The target was a thioredoxin family protein from Cytophagales.

Target sequence: MIFVKKHFTLQNRYVYRNEYMPLTRFRLPFVLTLCFALSSLAVWAQQENADEAFQQAAEHHRPVLLVFAGSDWCAPCIHFEKKILAEHSFQEFAGANLVLLKADFPQRTRQPDSLRKQNEALAEKYNPTGIFPYILVLRDNGNVVKILNYHNESPAQFIDEIKPLLLP

Starting binder sequence: DSEEVEEIIEEYRYYKKKKERGELAFFGNYDAPQPTKESIRGYMKYRFAERLLEEKGLDEYLNQ

Folding the sequences together gives this model.
């Protein structure tokens, strides 16, 4: 008898299988933690968190590419995203050579307060006049190396502007 | 210094009035007008003054 029947759902069966193997239950939390850590690394490849971006830049001896954008209102920002940032050749180059930090200012999407305040603090330091798009190459210490202007270059041409700014 | 603080408060109040008149860009607002170069600059000035007041512990002026 009789209220064991709530274990009969297919979704509970999958979770319940893990409960039948107690030695693997201790391993399951450990494996899930490792998978979350790896997923977190993949998410951090294109950073929204400034502290993580500068930390990764210091660890890997890479410049930070800081991009100020208005993702839902700034037509030239949307164009730059589509033509450069979203292109495979640029993504491969950036993943190997840069830490990409995006400071987005969406008009119609609410951001978490901590992210909004971070992006406002970045703008206070690096973009106080509020230019959009605004693209900067920074050292890991936050020093500005160069301000890049996008004039409809190809991904290859844009990469060639960045290559001389890479660290040895 | 009281002169620096007074300037921050004046700048905050000036741009807060522009915000109330709908003259600033404002992000995370579904009904905000399309940002312009001037309205974006005004938003930045407003938020920077707000942050400076918070940093200096002058929160009493934020709800004027």
């Amino acid at each position: 008898m009789i209220f064991v029947k709530k274990h009969f759902t297919l979704q509970n069966r999958y979770v319940y299988r893990n409960e039948y193997m107690p030695l693997t239950r201790f391993r399951l939390p450990f494996v899930l933690t490792l998978c979350f850590a790896l997923s977190s690394l993949a998410v951090w490849a294109q950073q929204e968190n400034a502290d993580e971006a500068f930390q990764q830049a210091a660890e890997h001896h890479r410049p930070v590419l800081l991009v100020f954008a208005g993702s839902d209102w700034c037509a030239p920002c949307i164009h730059f995203e589509k033509k450069i940032l979203a292109e495979h050749s640029f993504q491969e180059f950036a993943g190997a050579n840069l830490v990409l930090l995006k400071a987005d200012f969406p008009q119609r999407t609410r951001q978490p307060d901590s992210l909004r305040k971070q992006n406002e603090a970045l703008a206070e330091k690096y973009n106080p006049t509020g230019i959009f798009p605004y693209i900067l190459v920074l050292r890991d210490n936050g020093n500005v190396v160069k301000i890049l202007n996008y004039h409809n270059e190809s991904p290859a041409q844009f990469i060639d502007e960045i290559k001389p700014l890479l660290l040895p | 210094d009281s002169e620096e603080v007074e300037e921050i408060i004046e700048e905050y109040r000036y741009y807060k009035k522009k915000k109330e008149r709908g003259e600033l860009a404002f992000f995370g607002n579904y009904d905000a007008p399309q940002p312009t170069k001037e309205s974006i600059r005004g938003y930045m000035k407003y938020r920077f003054a707000e942050r400076l007041l918070e940093e200096k512990g002058l929160d009493e002026y934020l709800n004027q």

All structures and binding effects described here were predicted by computation rather than measured.

## Trial 1: N29Y/P35Y

Binder loop residue N29 formed a backbone hydrogen bond with target Q107, while P35 rested against target W73 and Q107. With N29Y/P35Y, predicted affinity decreased sharply, and the starting design remained the baseline. The variant could not be placed reliably. Two bulky rings, one replacing a rigid proline, may have distorted the loop.

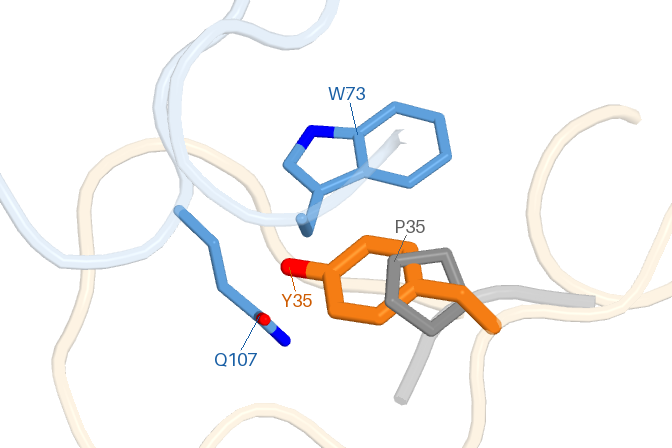
P35Y beside target W73 and Q107, with the old side chain gray, the new one orange and target residues blue. Dashes in these pictures mark polar contacts in a single prediction; the text follows the consensus of the predictions, so the two can differ.

## Trial 2: F27R/R41Y/L52F

F27R/R41Y/L52F replaced a loop phenylalanine lying against target W73, F105, P106 and Q107, and two helix 2 residues that grazed target T129 and E124, respectively. The variant came out far behind in the prediction. No dependable binding mode emerged, plausibly because a charged arginine suited the aromatic patch poorly, though the other substitutions may have contributed.

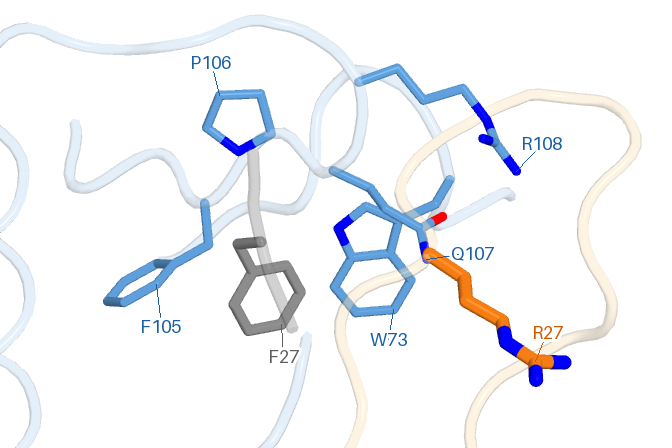
F27R with target W73, F105, P106 and Q107.

## Trial 3: M44F

In binder helix 2, M44 sat against target F105, A123, G130 and F132. M44F greatly increased predicted affinity and became the baseline. The phenylalanine met the same residues, and binder Y43 gained packing against target E120. A broad, rigid ring probably filled this hydrophobic site better than flexible methionine.

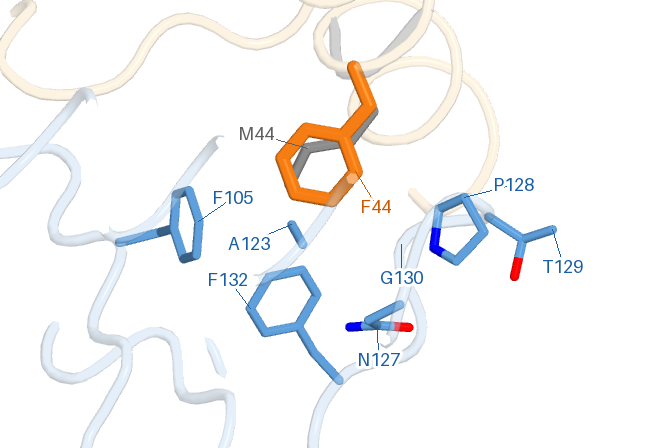
M44F among target F105, A123, G130 and F132.

## Trial 4: F26E/F44P/K56L

F26E/F44P/K56L changed that new ring, a loop residue skimming target Q107, and a helix 2 lysine without lasting target contact. Predicted affinity fell steeply, and no reliable complex was obtained. Proline at 44 was the likeliest cause, since it removed the ring and cannot donate a helical backbone hydrogen bond.

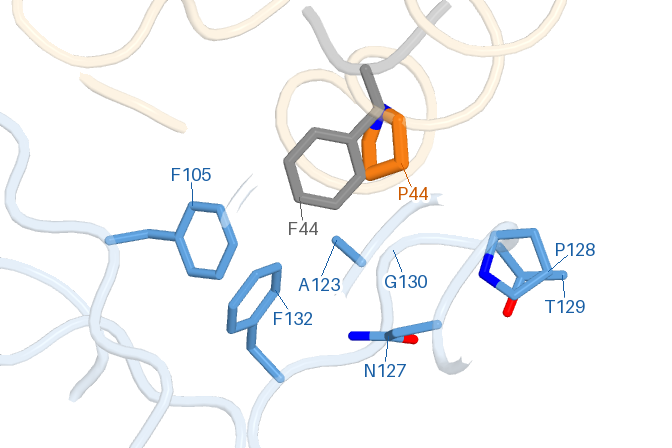
F44P with target F105, A123, G130 and F132.

## Trial 5: F48D/D59P

Binder F48, in helix 2, covered target A123, E124 and P128, whereas loop residue D59 had no stable partner. F48D/D59P finished far behind the baseline in the prediction. P59 stayed out of the interface, but D48 put a negative charge near target E124, suggesting repulsion on top of lost packing. Binder Y30 also lost its packing against target R108, and binder A32 its hydrogen bond to target Q107.

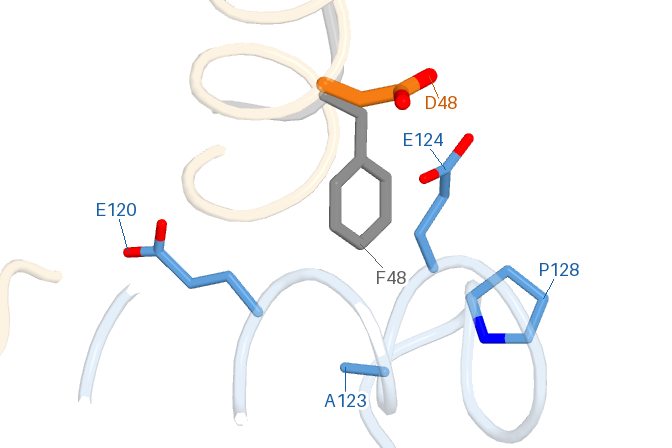
F48D near target A123, E124 and P128.

## Trial 6: D1M/G28N

D1M/G28N altered the binder's N-terminus, which made no regular target contact, and a loop glycine hydrogen-bonded to the backbone of target P106 and Q107. Predicted affinity increased, and both substitutions were carried forward. M1 remained unengaged, and N28 lost the glycine's bonds. Binder F26 took over target W73 and F105 from F27, which also left target P106. This exchange may have compensated, but the contacts did not clearly explain the gain.

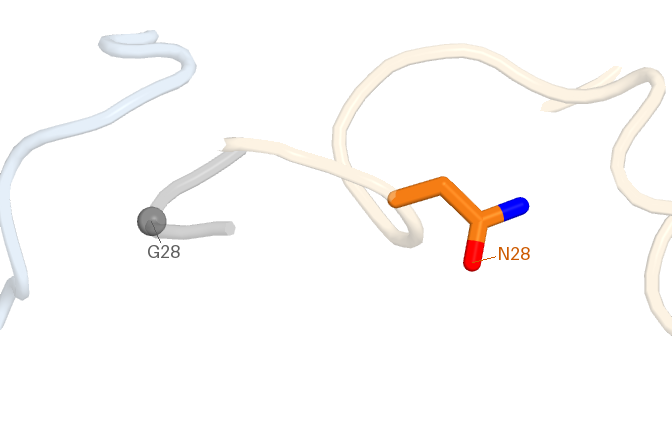
G28N, with no target residue near enough to be drawn.

## Trial 7: F26D

F26D removed the loop ring now lying against target W73, F105 and Q107. Predicted affinity was essentially unchanged, so the baseline stood. D26 only brushed Q107, but binder F27 returned to W73 and F105, and binder N28 bonded to the backbone of target P106. Apparently either phenylalanine could serve this aromatic patch.

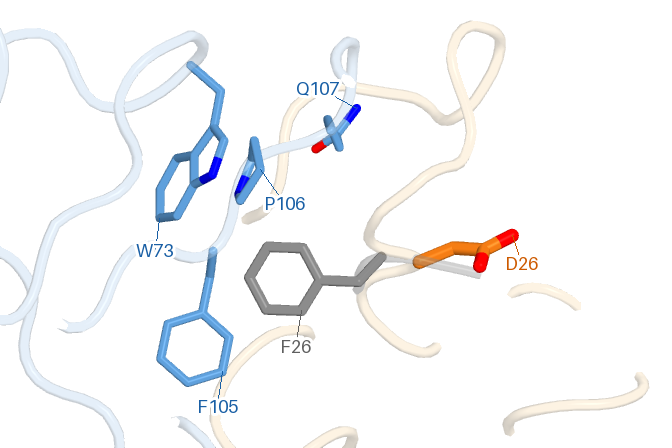
F26D beside target W73, F105, P106 and Q107.

## Trial 8: I40H

Binder I40, in helix 2, nestled against target W73, G130 and F132. I40H caused a large decrease in predicted affinity and left the binder's placement uncertain. The flat, polar imidazole was probably a poor match for a nonpolar site that accommodated branched isoleucine.

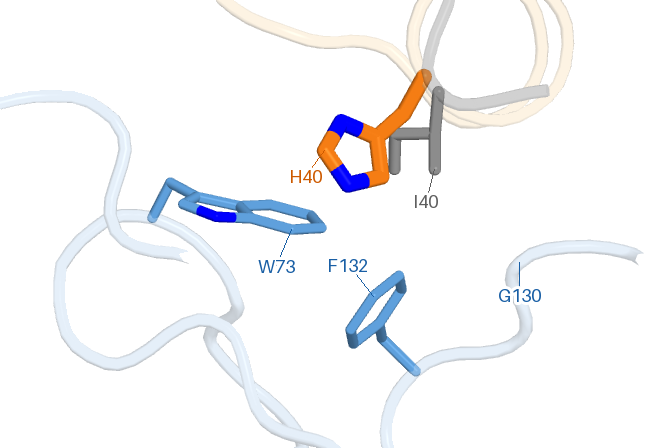
I40H among target W73, G130 and F132.

## Trial 9: F26D/N28G/Y30P

In the binder loop, F26 covered target W73, F105 and Q107, while N28 and Y30 only grazed target Q107 and R108, respectively. F26D/N28G/Y30P came out ahead in the prediction and became the baseline. The restored G28 bonded to the backbone of target P106 and Q107, binder N29 to that of Q107, and P30 leaned against R108. Binder F27 reclaimed the aromatic patch, leaving D26 at the margin. Because F26D alone had been neutral, the gain probably involved glycine's flexibility, proline's rigidity or both in shaping the loop.

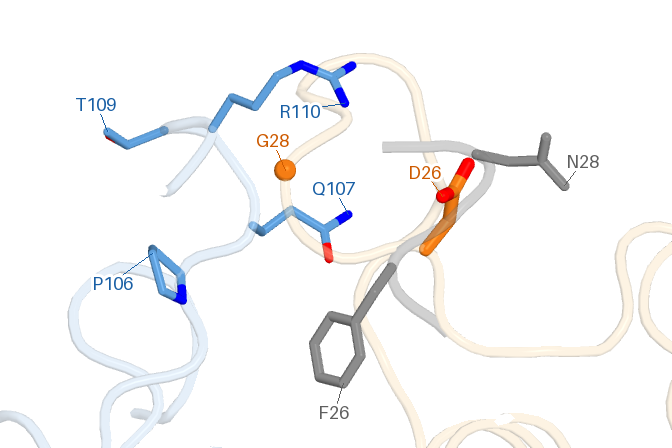
N28G and F26D with target P106, Q107, T109 and R110.

## Trial 10: F44S

F44S put a small polar residue where the helix 2 ring met target F105, A123, G130 and F132. The prediction placed it far behind. The binder shifted, with S44 only skimming target P128, T129 and G130. Binder F48 left target A123 and P128, and binder P33 lost its bond to target Q107. The ring at 44 thus seemed to anchor the wider interface.

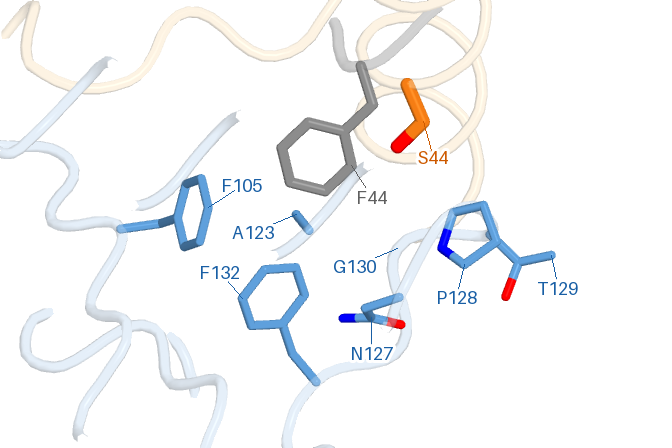
F44S with target F105, A123, P128, G130 and F132.

## Trial 11: N29T/P30N

Binder loop residues N29 and P30 supplied a backbone bond to target Q107 and packing against target R108, respectively. After N29T/P30N, predicted affinity decreased. T29 kept the bond and binder A32 gained packing against Q107, but N30 hardly reached R108. Losing proline's contact and stiffness was a plausible explanation.

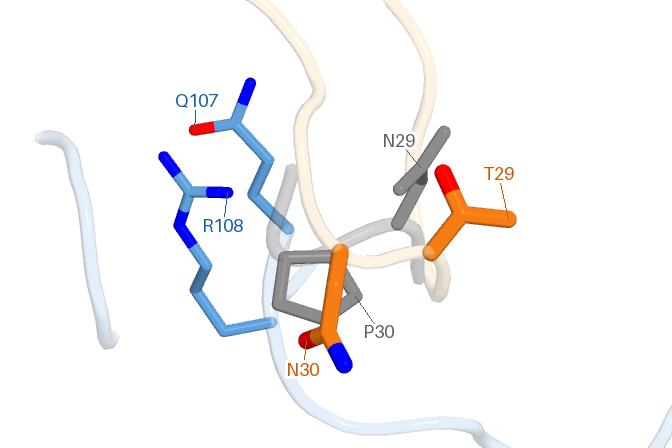
N29T and P30N beside target Q107 and R108.

## Trial 12: R41T/F48Y

R41T/F48Y changed two helix 2 residues, an arginine brushing target T129 and the ring over target A123, E124 and P128. The pair came out behind in the prediction. T41 gained a hydrogen bond to the T129 backbone, but Y48 retained only E124, and binder Y43 lost its packing against target E120. Tyrosine's hydroxyl may have displaced the ring from nonpolar A123 and P128.

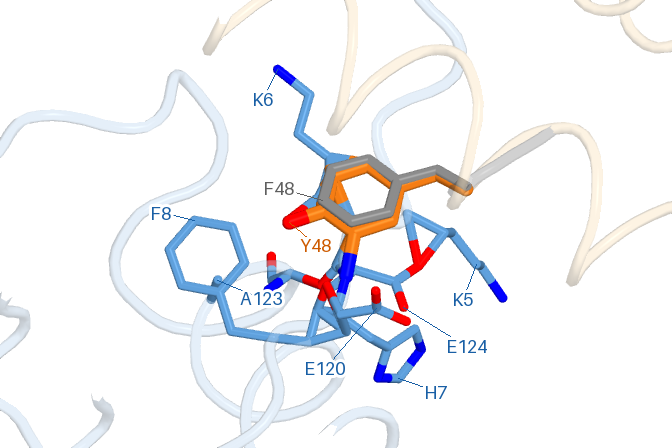
F48Y near target E120, A123 and E124, with target K5 to F8 also drawn.

## Trial 13: F27Y/F44L

F27Y/F44L altered both the loop ring on target W73 and F105 and the helix ring on target F105, A123, G130 and F132. Predicted affinity decreased greatly. Y27 moved to target R110 and R116, with hydrogen bonds to target Q107 and Q111, while L44 kept only F105. Binder A32 and P33 lost their bonds to Q107, and binder I40 left target G130. Both hydrophobic sites were probably underfilled, though their effects could not be separated.

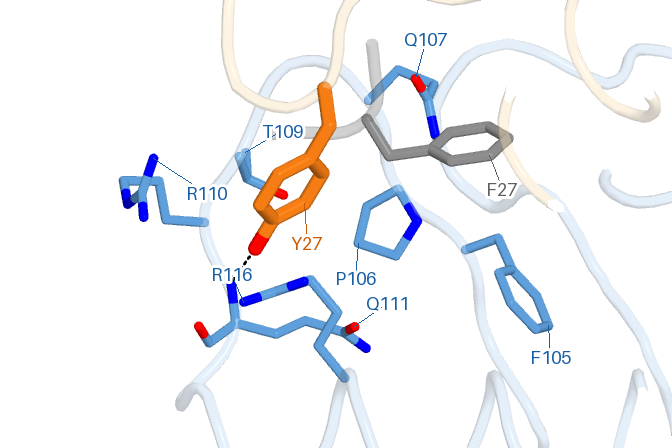
F27Y with target F105, Q107, R110, Q111 and R116.

## Trial 14: S2D/D26E/Q34P

Among the binder's loop residues, S2 had no consistent partner, D26 grazed target Q107, and Q34 hydrogen-bonded to the backbone of target W73. S2D/D26E/Q34P came out about level in the prediction and was not kept. D2 and E26 behaved like their predecessors, while P34 gave up the bond, which therefore appeared dispensable.

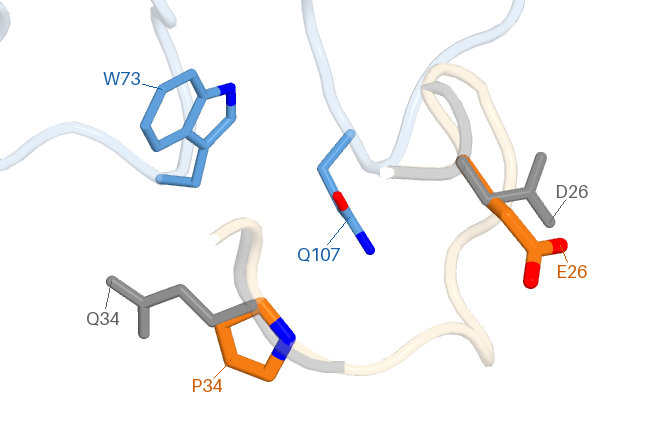
Q34P and D26E with target W73 and Q107.

## Trial 15: F27Q/P30Y/I40L

F27Q/P30Y/I40L replaced the loop ring on target W73 and F105, the proline against target R108, and the helix isoleucine on target W73, G130 and F132. A large decrease in predicted affinity followed. Q27 turned to target P106, Q111 and R116, Y30 packed against and hydrogen-bonded to R108, and L40 lost G130. Binder G28 traded its bond with P106 for one with target T109. The new polar contacts probably could not repay the lost hydrophobic packing.

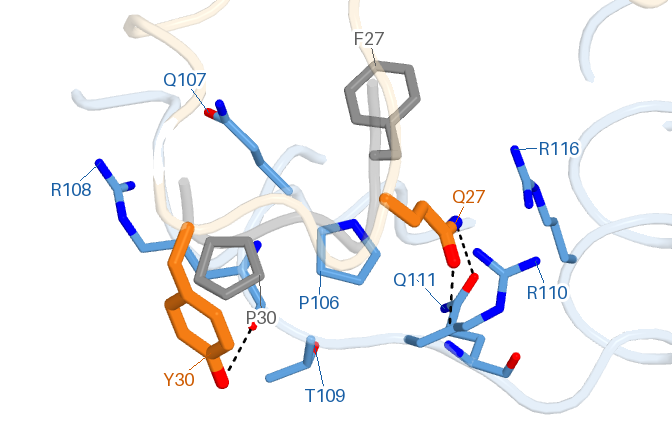
F27Q and P30Y with target P106, R108, Q111 and R116.

## Trial 16: P30Q/P35W/R41L

Binder loop residue P30 lay against target R108, P35 against target W73 and Q107, and helix residue R41 lightly touched target T129. P30Q/P35W/R41L fell far behind in the prediction. Each new side chain packed against the same partners, but binder P33 and Q34 lost their hydrogen bonds to Q107 and W73. Removing two prolines may have loosened the loop.

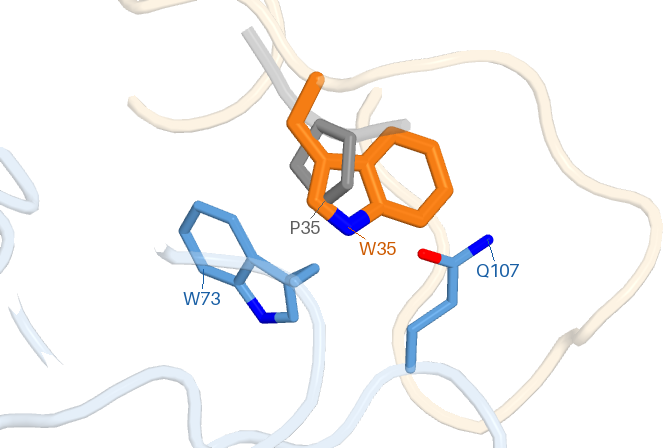
P35W beside target W73 and Q107.

## Trial 17: R41A

R41A shortened the helix 2 side chain that skimmed target T129. Predicted affinity held about steady, and the baseline was retained. A41 made similarly faint contact, suggesting that arginine's length and charge contributed little.

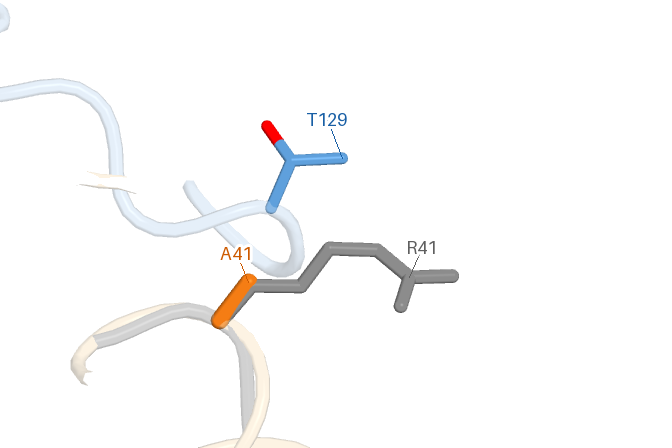
R41A beside target T129.

## What the predictions favored

The best design came from trial 9. It differed from the start by D1M/F26D/Y30P/M44F and was far ahead of it in predicted affinity, with a confidently modelled interface.

Final binder sequence: MSEEVEEIIEEYRYYKKKKERGELADFGNPDAPQPTKESIRGYFKYRFAERLLEEKGLDEYLNQ

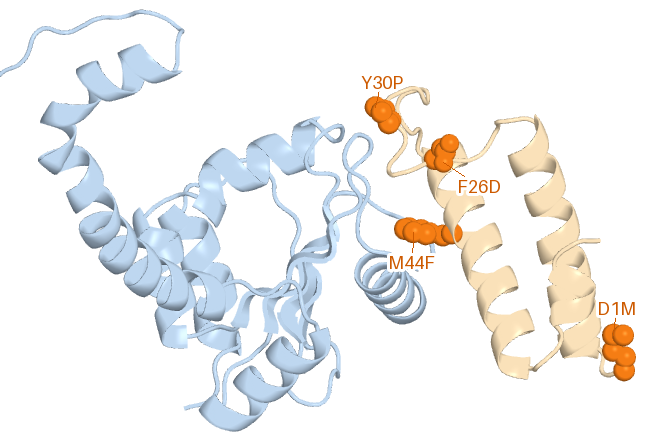
The final complex, with the target pale blue, the binder pale orange and side chains that differ from the start as orange spheres.

In binder helix 2, the predictions most clearly favored phenylalanine at 44, against target F105, A123, G130 and F132. They also favored nonpolar neighbors, with I40 beside target W73 and F132, and F48 over target A123 and P128. Binder Y43 and R47 paired with target E120, and binder R51 formed a salt bridge with target E124, although these three binder positions were never varied.

In the binder loop, the favored arrangement placed a phenylalanine, finally F27, against target W73 and F105. It combined G28 and prolines at 30 and 35 with backbone hydrogen bonds centered on target Q107. Binder positions 2, 34 and 41 tolerated some change, as did 26 when F27 was available.

The predictions argued against polar residues at binder positions 27, 40 and 44, proline at 44, aspartate or tyrosine at 48, and replacing the loop prolines. Of these, only I40H and F44S were tested alone, so the other warnings rested on combined substitutions.